# Replacements in a nanobody against Solirubrobacter 8-oxo-dGTP diphosphatase

The target was 8-oxo-dGTP diphosphatase from Solirubrobacter.

Target sequence: MSAIASTRRTLRVARALVESDGCVLLVRRAAWDSLPGQWELPGGKIDRGERVLEGLAREVEEETGLMLADARHVSAREMISPRGNLVREHVYGAGAIGTVTLSDEHDAYAWVEDPFALELTDSAAAAFSLAS

Starting nanobody, numbered sequentially rather than by an antibody scheme: QVQLVESGGGLVQAGGSLRLSCTASGRTSSIRYMAWFRQAPGKEREFLATVNWKFGTTYYMDSVKGRFTISRDKGKNTVYLQMDSLKPEDTAVYYCTALTFDGYWEHYWGQGTQVTVSS

Co-folded model of the target and the binder:
């Protein structure tokens, strides 16, 4: 059986692997959101007309107050969202400048040596395995 | 630079088991995570499992949880994938990957090893 969407939209998403002193930054999804209490990498959807890194930097600053430093593309992958959209997700490795101040999208943050000690979203866990 | 070589693939009957190995060489002290992916003909690459190299903690996708086990031996610079209760749907090329950090993140892939599960 064929299920082809004639007007499929490609959503672009970017996530930041922010490293500091052997730790990576994770943020916990707020209680009102889908997958509440699960941990993810900062980042999000890239707006129409943005370059991927520009959008990532904006999302990270909006969510955490941090400015990305020395960002470098690590991988990208494609997937189909639960709603049937094609999603192209990019991962960038980076440092950061500033102190974490969360937006209301997240209710906790952590700098961790072992992200797998936290309850990660599937997307966040995949970022540590990375496809390019 | 890190080089990855997978081994252990082959032909196995449904319900059987295989253990894949992936040995890393080069700048192996920079390895932070190792993982397994697979790709069946005509399908997208599928992430399966990853291990934190330092702590040995693991993460599995639901599709393989309970059937596949990732583990590592730091002394041999080797990650393993133990695959149990194999199904014809597990037929694919299996790839080892490494995520390294030594000032910046880098991602490496092995060449892959074929696993074929006959009914």

All structures and binding outcomes here were computed predictions, not measurements.

## L99Y

Leu99, in the binder's CDR3, rested against target Phe128 and was replaced with tyrosine. With L99Y introduced, the predicted affinity of the binder for the target fell sharply. The variant could not be placed on the target reliably, so its contacts were unknown. A rigid aromatic ring probably needed more room than this site offered.

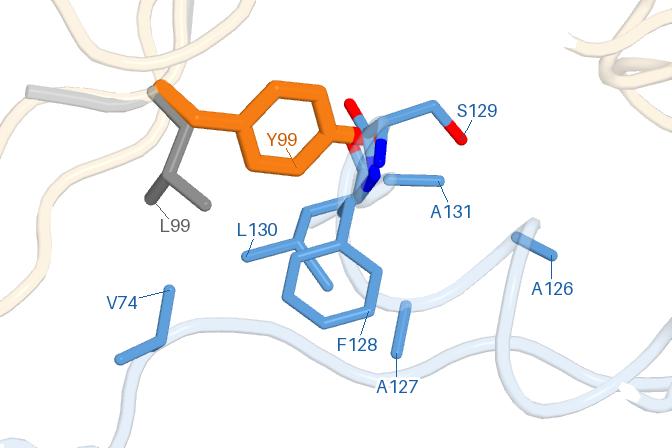
L99Y laid onto the earlier design's pose, with the old side chain gray, the new one orange, and target residues including Phe128, Ser129 and Leu130 blue. Dashes in these pictures mark polar contacts in a single prediction; a bond that most other predictions lack is treated as absent in the text.

## T57S

Thr57 in CDR2, which touched target Asp114 and hydrogen-bonded to it, was changed to serine. The T57S variant's predicted binding paralleled that of the running best, and it was not kept. Ser57 retained the hydrogen bond but lost the packing, suggesting that the hydroxyl mattered more than threonine's methyl group.

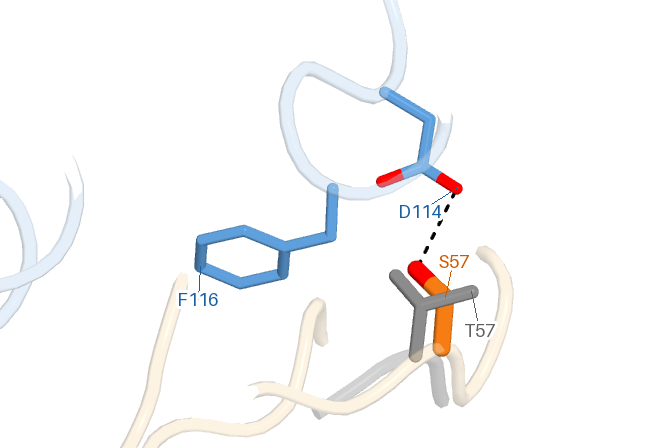
T57S beside target Asp114 and Phe116.

## Y104K

Tyr104 in CDR3 lay against target Arg72 and became lysine. Swapped into the running best, Y104K did not appreciably alter modelled binding and was set aside. Lys104 still touched the arginine, now bringing two positive charges close together. The ring seemed dispensable, and the flexibility of both side chains may have softened the repulsion.

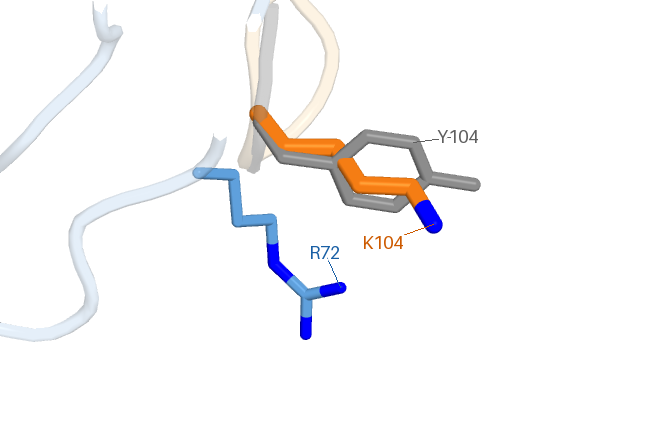
Y104K next to target Arg72.

## T58V

Thr58 in CDR2 only grazed target Phe116 and was exchanged for the similarly shaped valine. In terms of predicted binding, T58V was neither a gain nor a loss, so threonine stayed. Val58 made the same marginal contact, probably too slight for the switch from hydroxyl to methyl to matter.

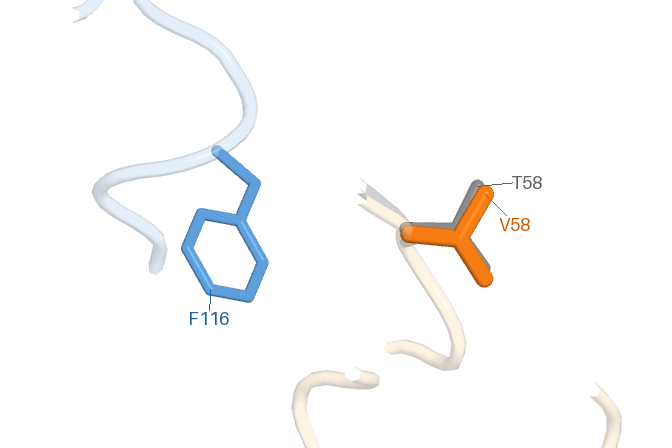
T58V near target Phe116.

## T57W and F101K

Two binder residues changed together: Thr57, hydrogen-bonded to target Asp114, became tryptophan, and CDR3 Phe101, lying against target Glu19, became lysine. The pair seemed to hurt predicted binding badly and was dropped.

No dependable model of the complex emerged. Tryptophan may have crowded the target while removing a hydrogen bond, or lysine may have been a poor substitute for a flat ring despite a charge complementary to the glutamate. The two effects could not be separated.

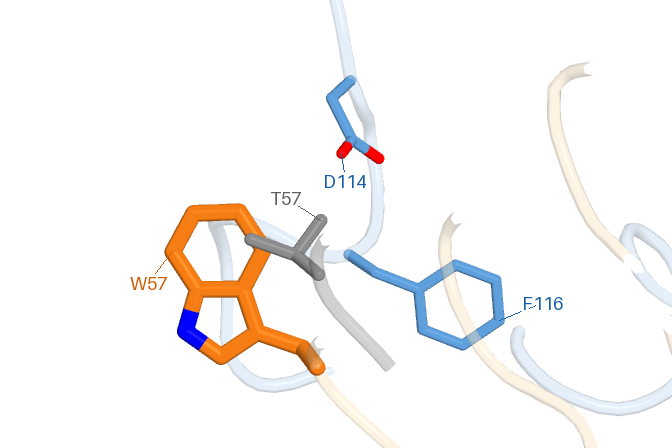
T57W with target Asp114 and Phe116.

## F101Y

Binder Phe101, in contact with target Glu19, was replaced with tyrosine. Judged against the running best, F101Y conferred essentially no change in predicted binding and was not adopted. Tyr101 preserved the contact and added a hydrogen bond to the glutamate. That bond may only have repaid the cost of taking both polar groups away from water.

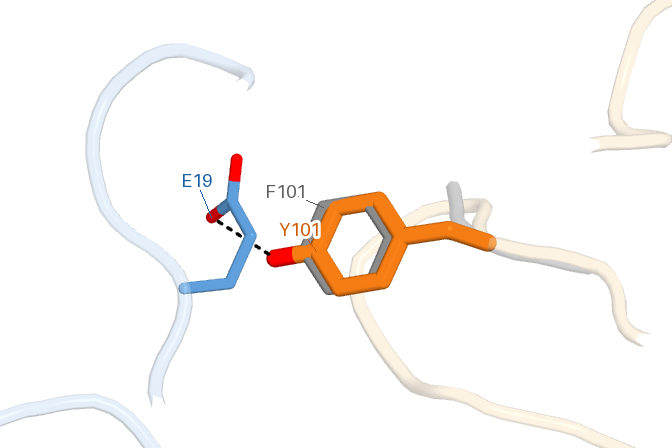
F101Y beside target Glu19.

## W105Y and H107S

In CDR3, Trp105 became tyrosine and His107 became serine. The tryptophan had covered target Leu17, Glu19, Val24 and Gly93. The histidine had touched target Leu130 and Ala131 and hydrogen-bonded to the Leu130 backbone. With both replacements introduced, predicted affinity rose, and this variant became the running best.

Tyr105 kept contact with target Leu17 and Glu19 and gained a hydrogen bond to the latter, while Ser107 simply touched target Leu130. Binder Glu44 also came near target Glu78, a potentially repulsive pairing. A hydroxyl suited to the Glu19 carboxylate offered one explanation for the gain and reduced bulk at binder position 107 another, but neither replacement was tested alone.

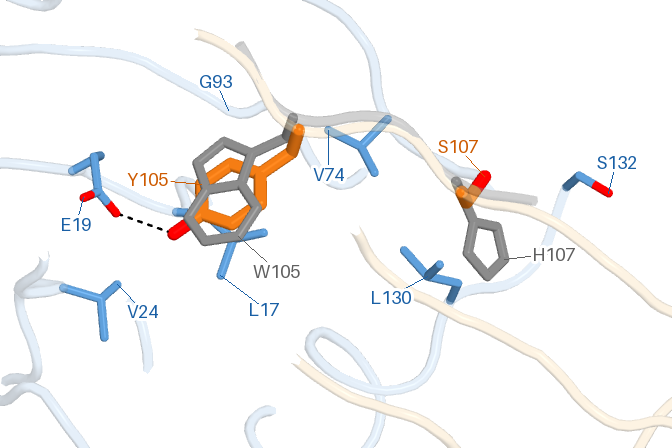
W105Y and H107S among target Leu17, Glu19, Val24, Val74, Gly93 and Leu130.

## V51F

Val51 in CDR2, which made only glancing contact with target Phe116, was changed to phenylalanine. The V51F variant underperformed the running best in predicted binding and was discarded. Phe51 touched the target just as faintly, so the contacts did not explain the loss. The larger side chain might have disturbed the nanobody's own packing beneath CDR2.

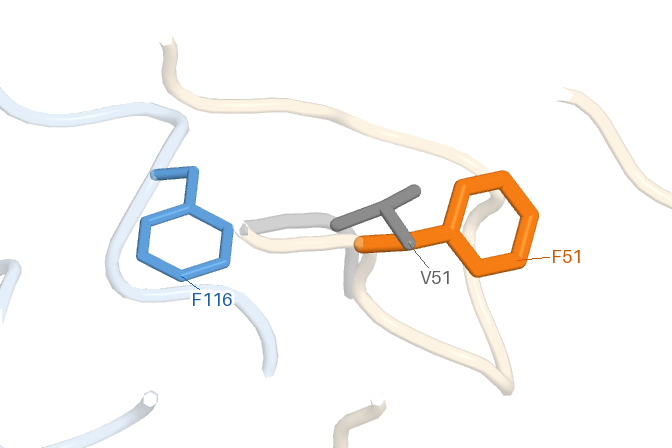
V51F near target Phe116.

## Y33N

Tyr33 in CDR1 sat against target Pro115, Phe116 and Phe128 and was replaced with asparagine. Swapped into the running best, Y33N boosted predicted binding and was carried forward.

Asn33 still touched target Phe128 and formed hydrogen bonds to its backbone and to target Ser129. Nearby, binder Thr50 gained a hydrogen bond to that serine, and binder Asn52 settled against target Asp114. The polar contacts plausibly made up for the lost ring packing, and removing tyrosine's far-reaching hydroxyl may have eased the fit.

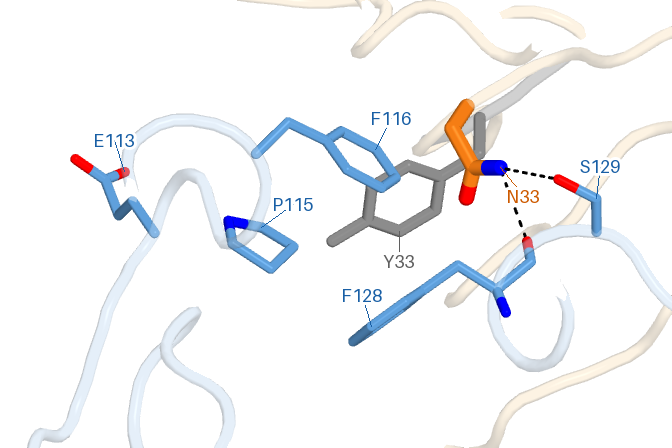
Y33N with target Glu113, Pro115, Phe116, Phe128 and Ser129.

## E106D

Glu106 in CDR3 was shortened to aspartate. It had formed a salt bridge with target Arg72 in the starting design but had no consistent partner in the running best. For predicted binding, E106D was neither a gain nor a loss, and glutamate stayed.

Asp106 just brushed target Val74, while binder Asn33 traded its contacts with target Phe128 for one with Phe116. Position 106 appeared to contribute little in this design.

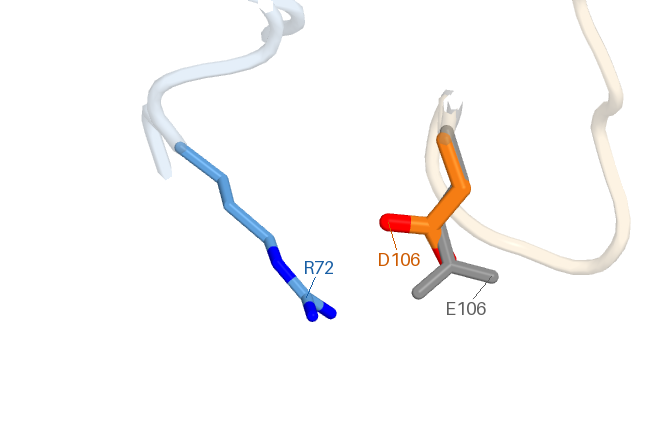
E106D near target Arg72.

## T97S

Thr97, at the base of CDR3, hydrogen-bonded to the backbone of target Ser129 and was changed to serine. The T97S change seemed to hurt modelled binding and was not kept.

Ser97 made the same bond, and binder Asn33 gained contact with target Phe116, so no lost contact accounted for the result. Threonine's branched side chain, which suits a beta strand, may have helped support the loop.

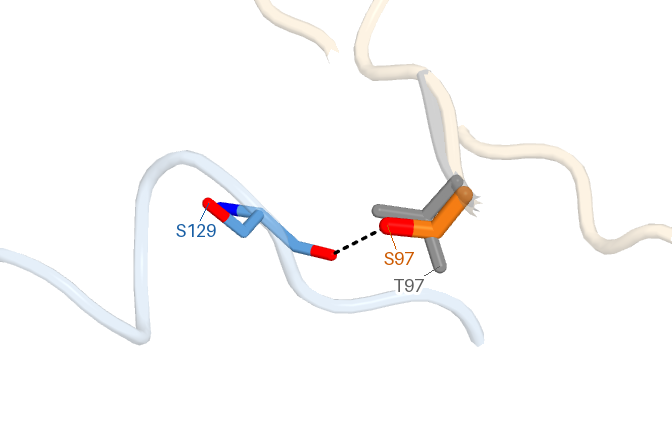
T97S beside target Ser129.

## S107P

Binder Ser107 was replaced with proline. In the current model, the serine hydrogen-bonded to the backbones of target Val74 and Leu130 and touched target Ala131. Judged against the running best, S107P conferred greatly diminished predicted binding and was rejected.

The variant had no convincing bound arrangement. Proline lacks both a hydroxyl and a backbone NH and restricts the chain's angles, so it probably removed hydrogen bonds, distorted CDR3, or both.

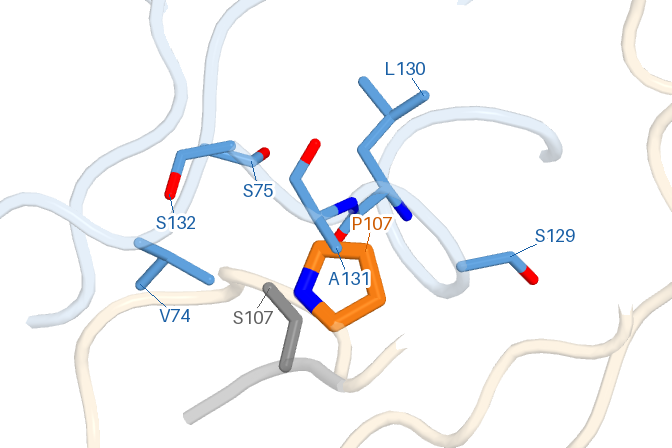
S107P laid onto the earlier design's pose, near target Val74, Leu130 and Ala131.

## L99A

Binder Leu99, still resting against target Phe128, was trimmed to alanine. With L99A introduced, computed affinity rose, and the variant became the running best.

Ala99 touched target Leu130 instead. Binder Tyr105 gained contact with target Val74, binder Asn33 shifted its packing from target Phe128 to Phe116, and binder Thr97 lost its bond to the target Ser129 backbone. Together with the tyrosine result, this suggested a tight site where a small side chain let the surrounding loops sit more comfortably.

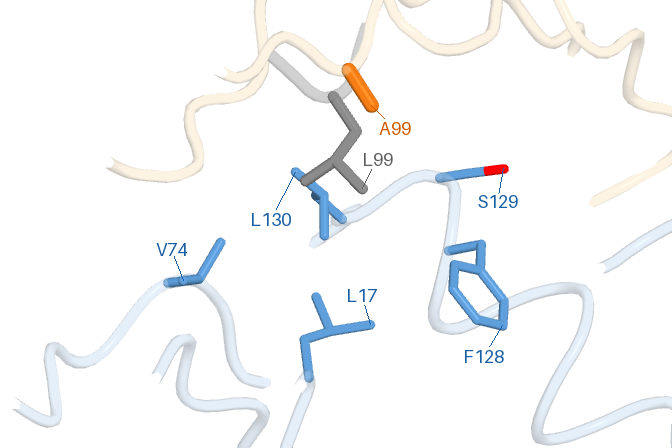
L99A among target Leu17, Val74, Phe128, Ser129 and Leu130.

## T57S in the Ala99 design

Binder Thr57, now touching target Phe116 while still hydrogen-bonded to target Asp114, was again changed to serine. The variant's predicted binding matched that of the running best, and threonine was retained. Ser57 preserved both interactions, and binder Tyr59 picked up contact with target Leu120. As before, either small hydroxyl-bearing residue seemed adequate.

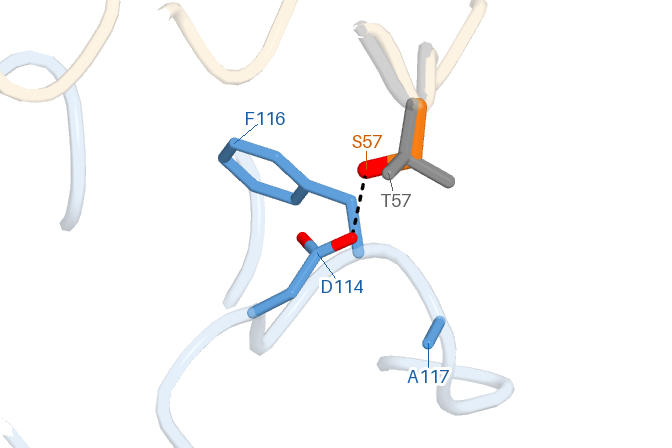
T57S with target Asp114, Phe116 and Ala117.

## Y105F

Binder Tyr105 contacted target Leu17, Glu19, Val74, Gly93 and Leu130 and hydrogen-bonded to Glu19. Replacing it with phenylalanine removed only the hydroxyl. Swapped into the running best, Y105F impaired predicted binding and was dropped.

Phe105 kept most of the packing but lost the hydrogen bond and the contact with target Leu130. Binder Arg32 also gave up a salt bridge with target Glu19 and bonded to the backbone of target Gly22. The hydroxyl therefore appeared to help organize the polar contacts around the glutamate.

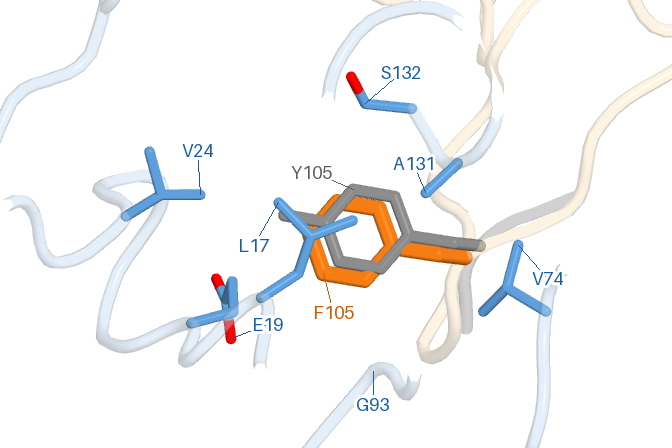
Y105F among target Leu17, Glu19, Val24, Val74 and Gly93.

## F101L

Binder Phe101, whose ring lay against target Glu19, was replaced with leucine. In terms of predicted binding, F101L was a large step backward, and phenylalanine stayed.

Leu101 still touched target Glu19, but that glutamate lost its salt bridge with binder Arg32 and its hydrogen bond with binder Tyr105. Binder Ser107 also lost its bond to the target Leu130 backbone. New contacts from binder Arg32 to target Gly22, and from binder Ala35 and Thr97 to target Ser129, did not compensate. Since tyrosine had been tolerated, an aromatic ring here probably held the glutamate and its partners in position.

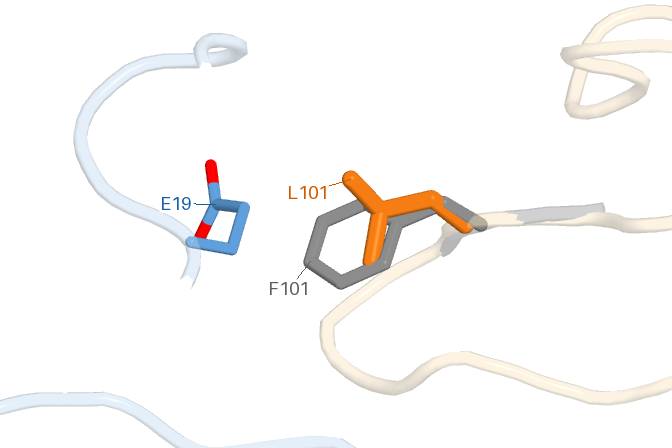
F101L beside target Glu19.

## A99R

Binder Ala99, in contact with target Leu130, became arginine. The A99R change seemed to hurt predicted binding severely and was discarded. The complex was too uncertain for contacts to be assigned. A long, charged side chain likely fitted poorly beside target Phe128 and Leu130, consistent with the preference for small size at this position.

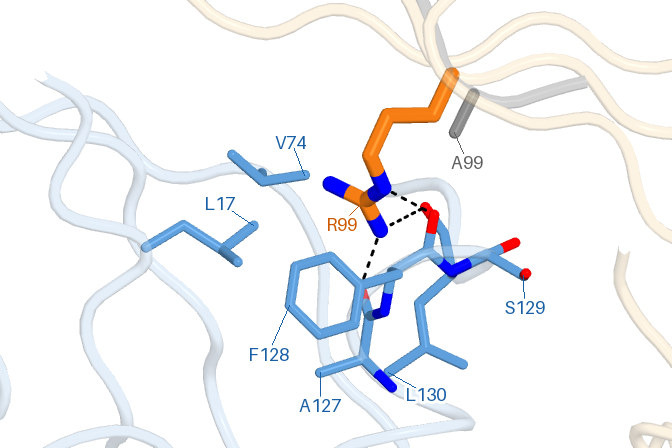
A99R among target Leu17, Val74, Phe128, Ser129 and Leu130.

## N33F

Binder Asn33 touched target Phe116 and hydrogen-bonded to the backbone of target Phe128 before being replaced with phenylalanine. Judged against the running best, N33F conferred no clear change in predicted binding, so asparagine remained.

Phe33 lost the hydrogen bond but lay against target Pro115, Phe116 and Phe128, as the original tyrosine had. Ring packing and hydrogen bonding thus seemed comparable options. Tyrosine's disadvantage may have come from its hydroxyl, although it had been assessed with leucine rather than alanine at binder position 99.

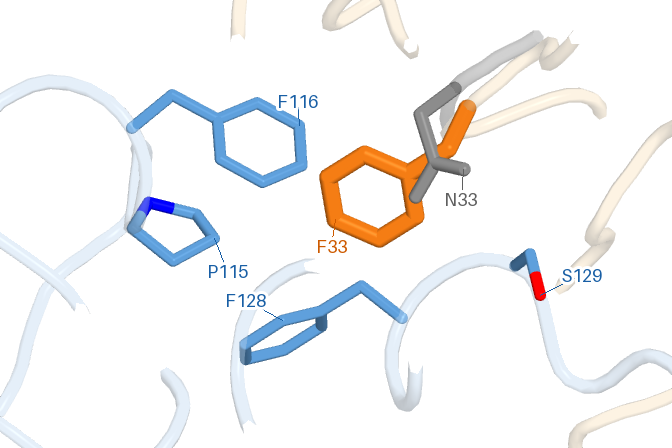
N33F with target Pro115, Phe116, Phe128 and Ser129.

## The final design: Y33N, L99A, W105Y and H107S

The best design overall carried Y33N, L99A, W105Y and H107S. Its predicted binding was far better than that of the starting nanobody, and its interface was modelled with confidence.

Final sequence: QVQLVESGGGLVQAGGSLRLSCTASGRTSSIRNMAWFRQAPGKEREFLATVNWKFGTTYYMDSVKGRFTISRDKGKNTVYLQMDSLKPEDTAVYYCTAATFDGYYESYWGQGTQVTVSS

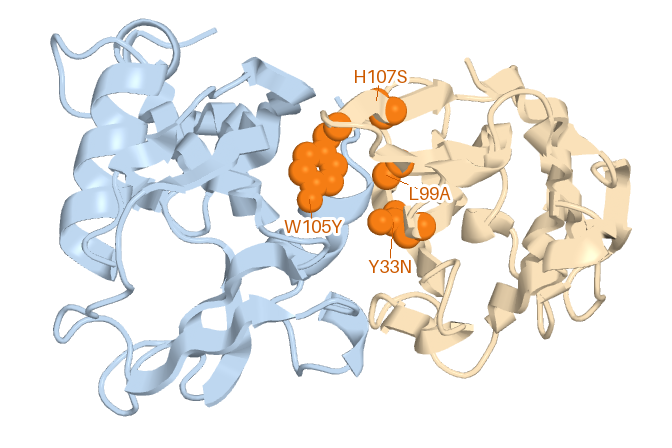
The whole final complex, with the target pale blue, the binder pale orange, and side chains that differ from the start shown as orange spheres.

## What the predictions favored

Around target Glu19, the predictions favored an aromatic ring at binder position 101 and tyrosine at 105, accompanied by a salt bridge from binder Arg32. The tyrosine suited this mixed surface, with its ring against target Leu17, Val74 and Gly93 and its hydroxyl bonded to the glutamate.

Along target Phe128 to Leu130, they favored alanine at binder position 99 and threonine over serine at 97. Serine fitted at 107, though its benefit was never isolated. Binder position 33 accepted either asparagine bonding to the target backbone or phenylalanine covering the neighboring hydrophobic patch.

At target Asp114, threonine or serine served at binder position 57. The final model also paired binder Asn52 with that aspartate, binder Lys54 with target Glu113, and binder Tyr59 with target Asp122, but these positions were never varied. Binder positions 58, 104 and 106 were indifferent to the replacements tried.

The predictions most strongly disfavored tyrosine or arginine at binder position 99, leucine at 101, proline at 107, and T57W combined with F101K. Phenylalanine at 51 and removal of the hydroxyl at 105 also weakened predicted binding.